# Shaping a minibinder against an Imm1 family immunity protein

The target was an Imm1 family immunity protein, or possibly one domain of it, from an uncultured Jatrophihabitans species.

Target sequence: MTDVTMTWDGDDGEVVNPPVEELVRRIRALDGQRLTIVTLQSETGYFAVGGSAFDGLVVYADLGDGDFWSVLSPVTSSTRTVTVVAGGQPGDYEERLVTTAEVAVSAATQFLASGTLSGDAEWIKS

Starting binder: MKELPAFQIYLIADQKAKKLGMKVVELYVTPNGDGTLIAHIILRNKESEETYELIVRPAENSRYKILNMEELERLIFQ

Here is the predicted structure of the unmutated complex.
Amino acid sequence: MTDVTMTWDGDDGEVVNPPVEELVRRIRALDGQRLTIVTLQSETGYFAVGGSAFDGLVVYADLGDGDFWSVLSPVTSSTRTVTVVAGGQPGDYEERLVTTAEVAVSAATQFLASGTLSGDAEWIKS
Amino acid sequence: MKELPAFQIYLIADQKAKKLGMKVVELYVTPNGDGTLIAHIILRNKESEETYELIVRPAENSRYKILNMEELERLIFQ
């Protein structure tokens, strides 16, 4: 059994083996201002959701296999950039890499449960 | 050309920092004299409050690559 530690910014909190309900709440509370990132860290894996649940989220995963995976948007393939603040860091992201809270929650829940990428999202290697 | 976004650089640094008991407290980019960009990552040790700077430079034949964190790990174990 591998522990998963959830962390978030704002008040710099962490919870080991969070309930799914708390993970969902923290992702949905991301506002791109005070709260800009939620991470899940295990011995071999890393998962991050950053941005605003209202305006758009970026999602990345590292499964310990040497590759970094990003979630594609379910609604656009646009390569125009938008600004997303994640981890307190403003950045320009192609719109096709900016996804919805529903996709981010689903992917994070899968990672928490099994350490794997959600089959319900489309992933690209970064 | 699309370069690695600052968030990706931040995440790789964050992942490595967490394994060392540190956190990323700042990331910023400055121009290099040759027209490329250098990313600066400021890390803070959670226990001692000491800070460190990691510099991420472009590789010889690319615009941005995440440099190995080995130098940071070496500093921690000195």

This 78-residue minibinder had no reliable placement on the target. All structures were computed, and every binding verdict is a prediction from a modeled interface, not a measurement. Each trial mutated the reference, meaning the best design up to that point. Residues belong to the binder unless labeled as the target's.

## Trial 1

With D14->E + K18->R + K19->E, the predicted association seemed to deteriorate. These first-helix mutations lengthened an acid, exchanged one base for another and reversed a charge. Neither design docked convincingly, so no contacts explained the decline. The start remained the reference.

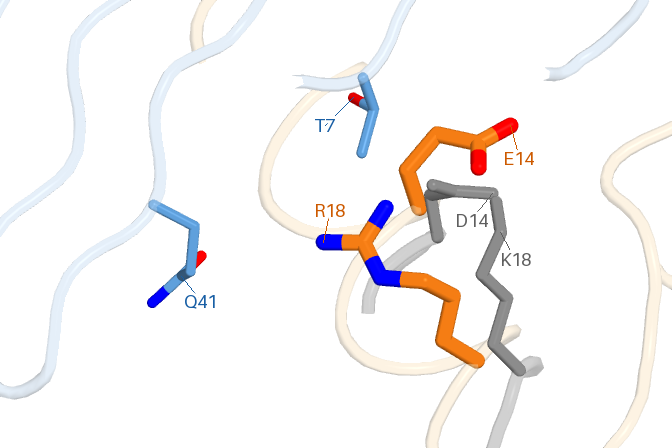
K18->R and D14->E near target T7 and Q41, with the old binder laid onto the new pose; old side chains are gray, new ones orange and target residues blue. These views use one predicted model apiece and draw its polar contacts as dashes; the text goes by what most predictions agree on, which may be fewer bonds.

## Trial 2

Incorporating P5->D + Y10->W + K16->L + A59->E was predicted to boost affinity. A defined pose emerged. D5, in the loop before the first helix, hydrogen-bonded to target Y60 and lay against target Y60 and Y93. In the helix, W10 rested on target I37 and G87, bonding to the glycine's backbone. L16 and E59 made no lasting contact, so D5 and W10 were the likelier contributors, though neither was tested alone. All four mutations were kept.

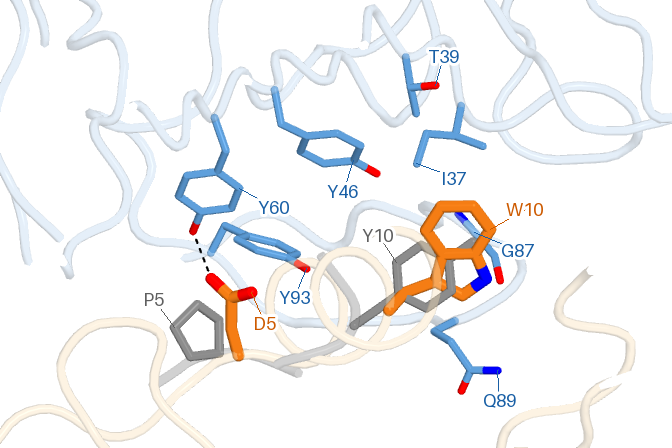
Y10->W and P5->D with target I37, Y60, G87 and Y93.

## Trial 3

Introduced into the reference, Q8->D + K18->A + L27->M produced a large loss in predicted binding and was discarded. Q8 had lain against target Y60 and F68, K18 had hydrogen-bonded to target T7 and T39, and L27, in the second strand, had touched target Q89. No dependable pose remained. Alanine cannot make lysine's side-chain bonds, and a short acid may have suited the aromatic patch poorly.

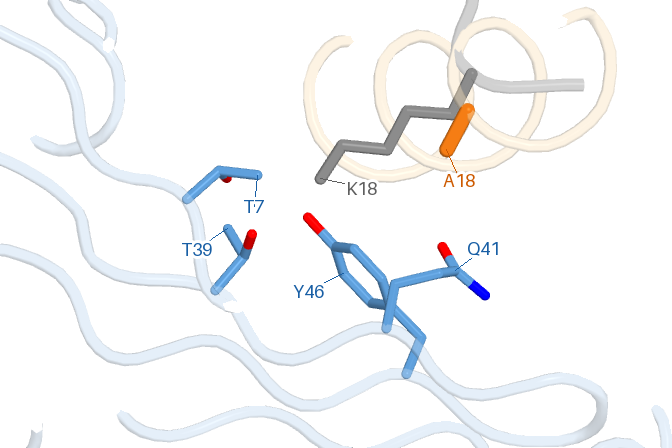
K18->A with target T7, T39, Q41 and Y46.

## Trial 4

Relative to the reference, D5->H + F7->L + L11->F + N61->F probably bound worse, by prediction, and was dropped. F7, in the first helix, had nestled among target I37, A48, V49, G50, V58, Y60, A86 and Y93. Leucine reached only target V58 and Y93, suggesting that it underfilled this hydrophobic pocket. F11 traded target F68 for I37, while H5 and F61 made no stable contact. The pose shifted, and K18 lost both hydrogen bonds.

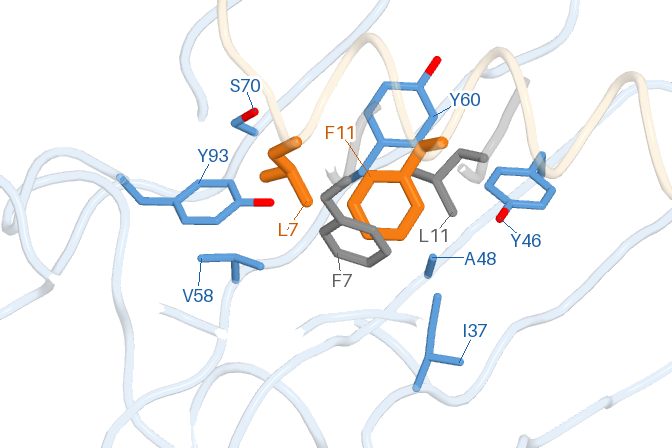
F7->L and L11->F with target I37, Y46, A48, V58, Y60 and Y93.

## Trial 5

For A6->G + L11->M, the predicted binding verdict was favorable, and both were adopted. Position 6 only grazed the target before and after. M11 kept leucine's partners, target Y46, A48, Y60 and F68. Elsewhere W10, D14 and K18 gained packing against target T39, Y46 and T7, respectively, while F7 lost target Y93. The helix may have settled more snugly, through either mutation.

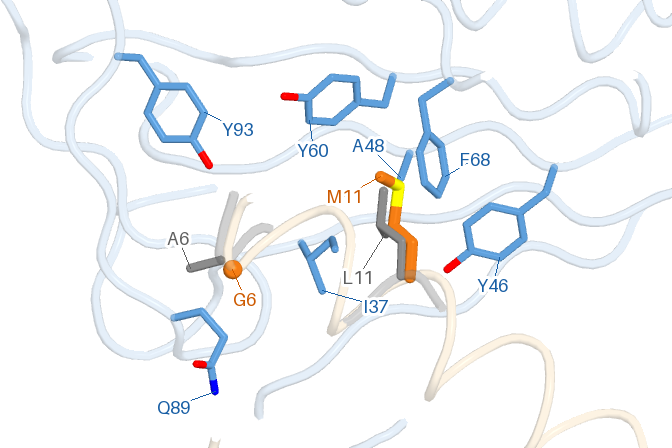
L11->M and A6->G with target Y46, A48, Y60, F68 and Q89.

## Trial 6

G6->H + F7->S + D14->L drew a computed call of far worse. The variant had no credible pose and was rejected. Small, polar serine presumably left the F7 pocket unfilled, and leucine could not reproduce D14's hydrogen bond to target Y46. H6 added bulk near target Q89, with unknown effect.

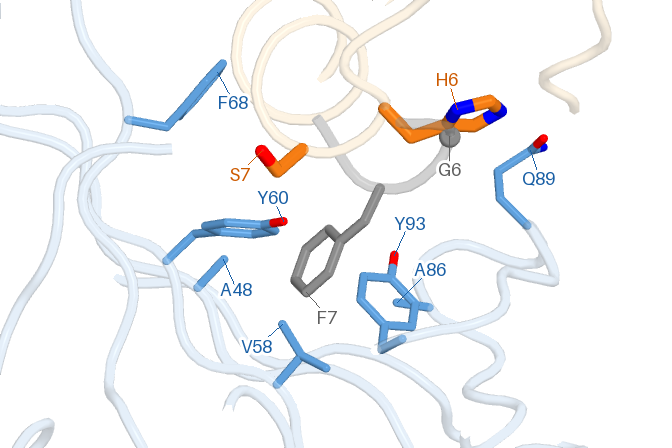
F7->S and G6->H near target V58, Y60, A86 and Q89, with the variant laid onto the earlier design's pose.

## Trial 7

With K2->L + Q8->M + K46->S + S62->D, the modeled association seemed to deteriorate sharply, so the reference stood. M8 kept target F68 but lost target Y60. Two loop contacts disappeared: K46's salt bridge to target E14 and S62's packing against target F68. Position 2 had no persistent partner either way. The shifted pose brought E73 near target D62, a likely source of repulsion.

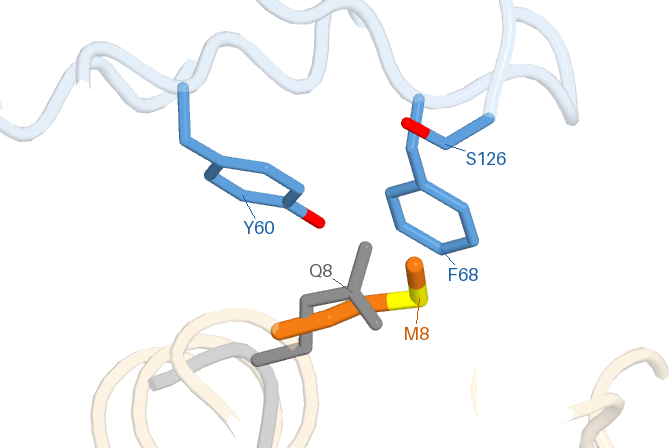
Q8->M with target Y60, F68 and S126.

## Trial 8

Incorporating F7->Y + Q15->K was predicted to reduce affinity greatly. No reliable pose survived, and neither mutation was kept. Tyrosine's hydroxyl may have been hard to accommodate in the largely nonpolar F7 pocket. Q15, farther along the helix, had leaned on target Y46 and hydrogen-bonded to target D62. Lysine might seem a natural partner for that acid, but it did not rescue this pair.

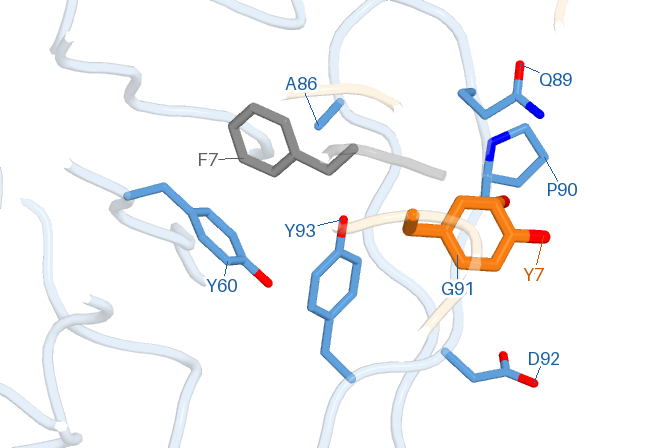
F7->Y with target Y60, A86, Q89 and Y93.

## Trial 9

Introduced into the reference, D5->T + M11->I + Q15->V + L27->M produced a steep loss in predicted binding and was set aside. The design no longer docked dependably. Isoleucine and valine branch close to the backbone, which may have hindered their fit in the helix against target Y46. Valine also lacked Q15's bonding amide. The other mutations altered the partners of target Y60 and Q89, so the cause stayed unresolved.

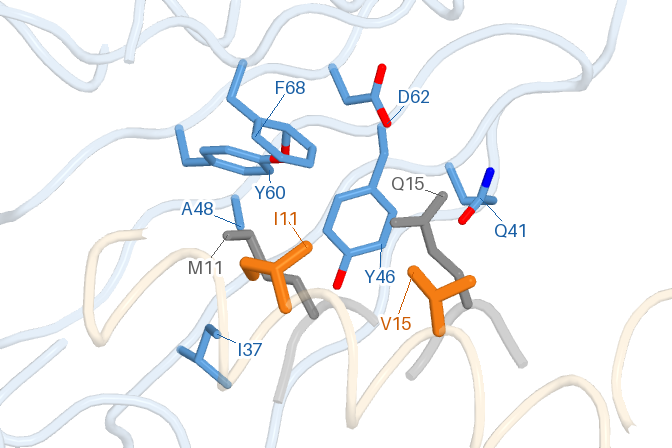
M11->I and Q15->V with target Y46, A48, Y60, D62 and F68.

## Trial 10

Relative to the reference, L4->D + Q8->R + Q15->E + S62->R was predicted to bind much worse and was dropped. E15 still lay against target Y46, but a like-charge encounter replaced the hydrogen bond to target D62. R62 similarly approached target R96. In the shifted pose, positions 4, 8 and 62 all lost target F68, with R8 bonding to target S126 instead. Repulsion and lost packing plausibly combined.

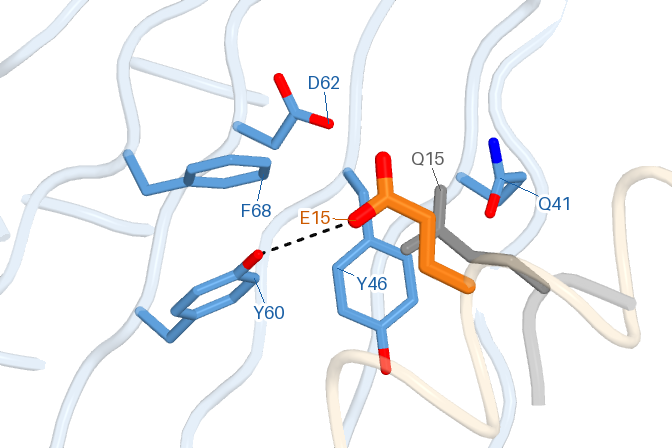
Q15->E with target Y46, Y60, D62 and F68.

## Trial 11

For L4->F + Q8->F + K23->E, the computed binding verdict was unfavorable, leaving the reference unchanged. F8 preserved glutamine's contacts with target Y60 and F68. However, F4, in the first strand, lost target F68, and E23, in the second, lost target D12. K46's salt bridge and L27's backbone bond to target Q89 also vanished, so the decline may have arisen away from position 8.

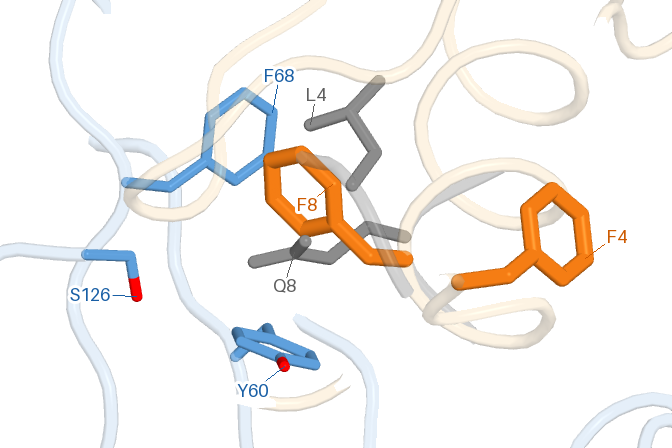
Q8->F and L4->F with target Y60, F68 and S126.

## Trial 12

F7->Y + Q8->S + Q15->A received a predicted call of far worse and was discarded. As in the earlier tyrosine variant, no trustworthy pose was found. Serine and alanine were probably too short to replace the glutamines against target Y60, F68, Y46 and D62. Both Y7 variants also changed Q15, so the hydroxyl's own cost remained uncertain.

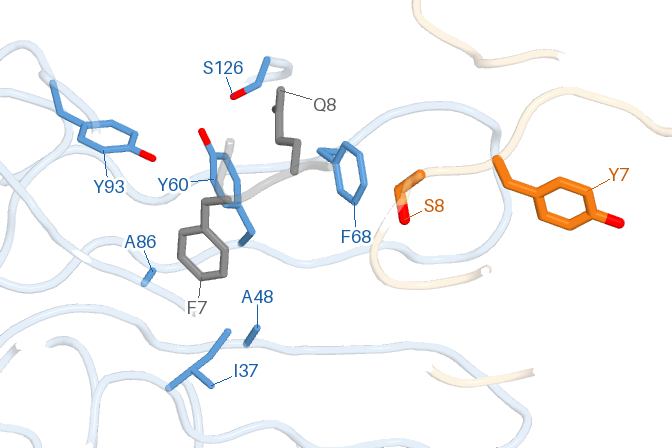
F7->Y and Q8->S near target Y60, F68 and A86, with the variant laid onto the earlier design's pose.

## Trial 13

With G6->L + K18->Y, the predicted association seemed to hold about level, and the reference was retained. L6 packed against target Q89. Y18 exchanged lysine's bonds to target T7 and T39 for one to target T5, and also touched target Q41. R63 gained a salt bridge to target D67, while D5 lost its bond to target Y60. Gains and losses apparently balanced.

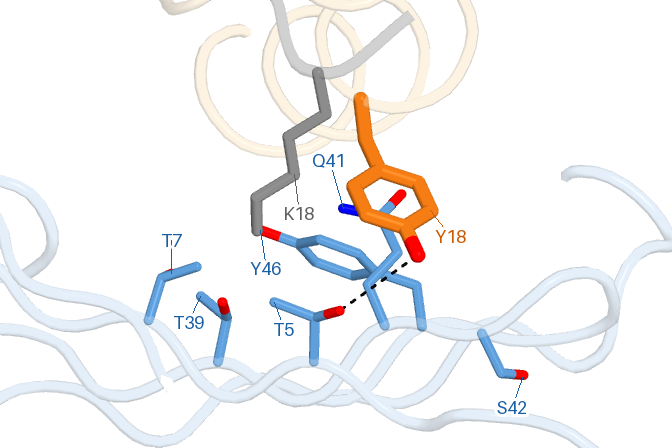
K18->Y with target T5, T7, T39 and Q41.

## Trial 14

Incorporating W10->Y + M11->L + K23->N was predicted to boost affinity greatly, and all three were carried forward. Positions 10 and 11 regained their starting residues. Y10 kept target I37 and G87 but released target T39 and Q89. L11 retained methionine's partners, and N23 lost target D12. Elsewhere K2 formed a salt bridge with target D67, F7 reached target G87 and S62 met target G91, although F7, D14 and K18 each shed a contact. The mutated residues gained no partners, so the benefit may have come from a subtle reseating.

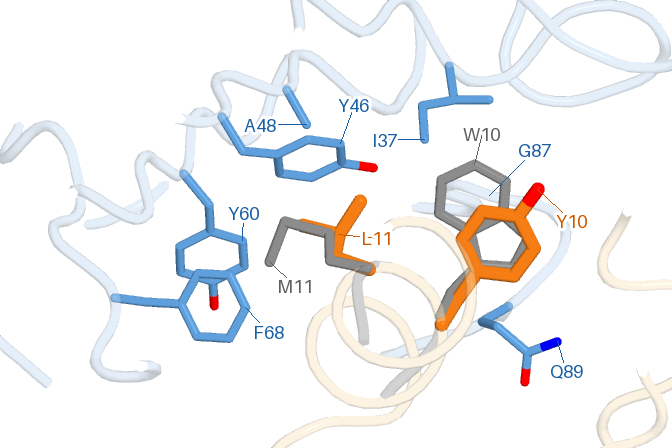
M11->L and W10->Y with target I37, Y46, Y60, F68 and G87.

## Trial 15

Introduced into the reference, I12->V + Q15->N + N23->I produced a large loss in modeled binding and was rejected. V12, in the first helix, still touched target F68, and position 23 stayed unengaged. N15 kept target Y46 but bonded to target Q41 instead of D62, suggesting that the shorter amide lacked the reach. F7, L27 and S62 also lost contacts with target G87, Q89 and G91, respectively.

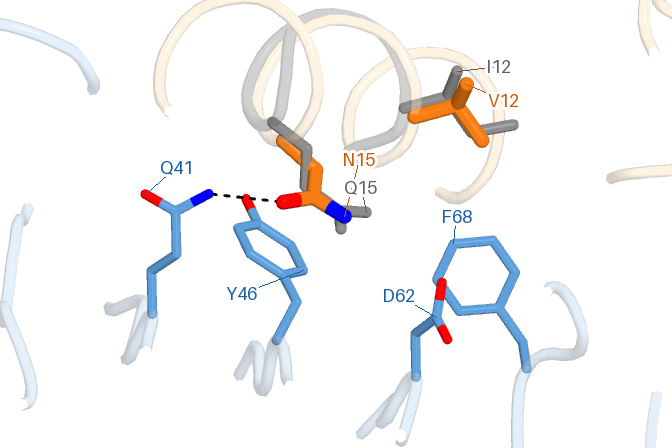
Q15->N and I12->V with target Q41, Y46, D62 and F68.

## Trial 16

Relative to the reference, Y10->H + I12->F + N23->D was expected to bind far worse and was not kept. It had no convincing pose. Histidine offered a smaller, more polar ring to target I37 and G87, and phenylalanine may have crowded target F68. D23 added an acid where lysine had once touched target D12. These effects could not be separated.

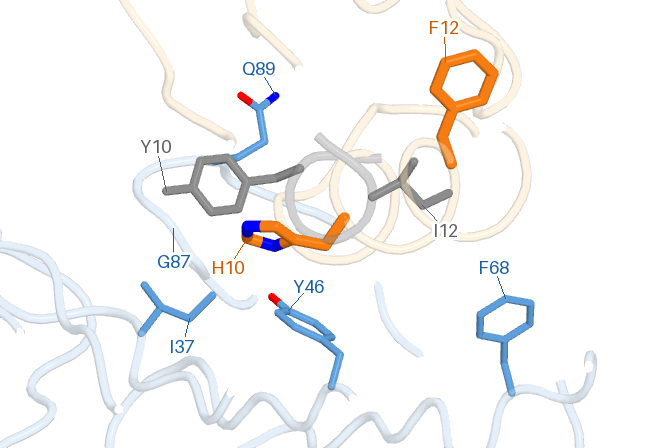
Y10->H and I12->F with target I37, F68 and G87.

## What the target favored

The best design came from trial 14. It had a well-defined modeled interface and was predicted to bind far better than the start, from which it differed by P5->D + A6->G + K16->L + K23->N + A59->E.

Final binder: MKELDGFQIYLIADQLAKKLGMNVVELYVTPNGDGTLIAHIILRNKESEETYELIVRPEENSRYKILNMEELERLIFQ

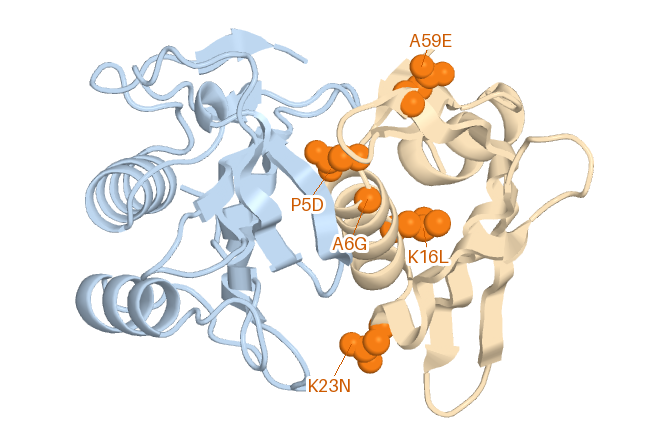
The final complex, with the target pale blue, the binder pale orange and side chains that differ from the start as orange spheres.

The predictions favored a helix laid across the target's strands. At its core, F7 filled the pocket around target I37, V58, Y60 and A86. Leucine or methionine at 11 covered target Y46, A48, Y60 and F68, tyrosine or tryptophan at 10 met target I37 and G87, and Q8 and I12 flanked target F68.

Polar partners surrounded this core: D5 with target Y60, Q8 with target S126, D14 with target Y46, Q15 with target D62, K18 with target T7, K2 with target D67 and S62 with target D92. Position 18 appeared to tolerate tyrosine.

Every variant that replaced F7, Q8 or Q15 fared worse, though always alongside other mutations. The predictions thus favored keeping those three, and avoiding smaller or more polar side chains at 7, like charges near target D62 or R96, and lost packing around target F68.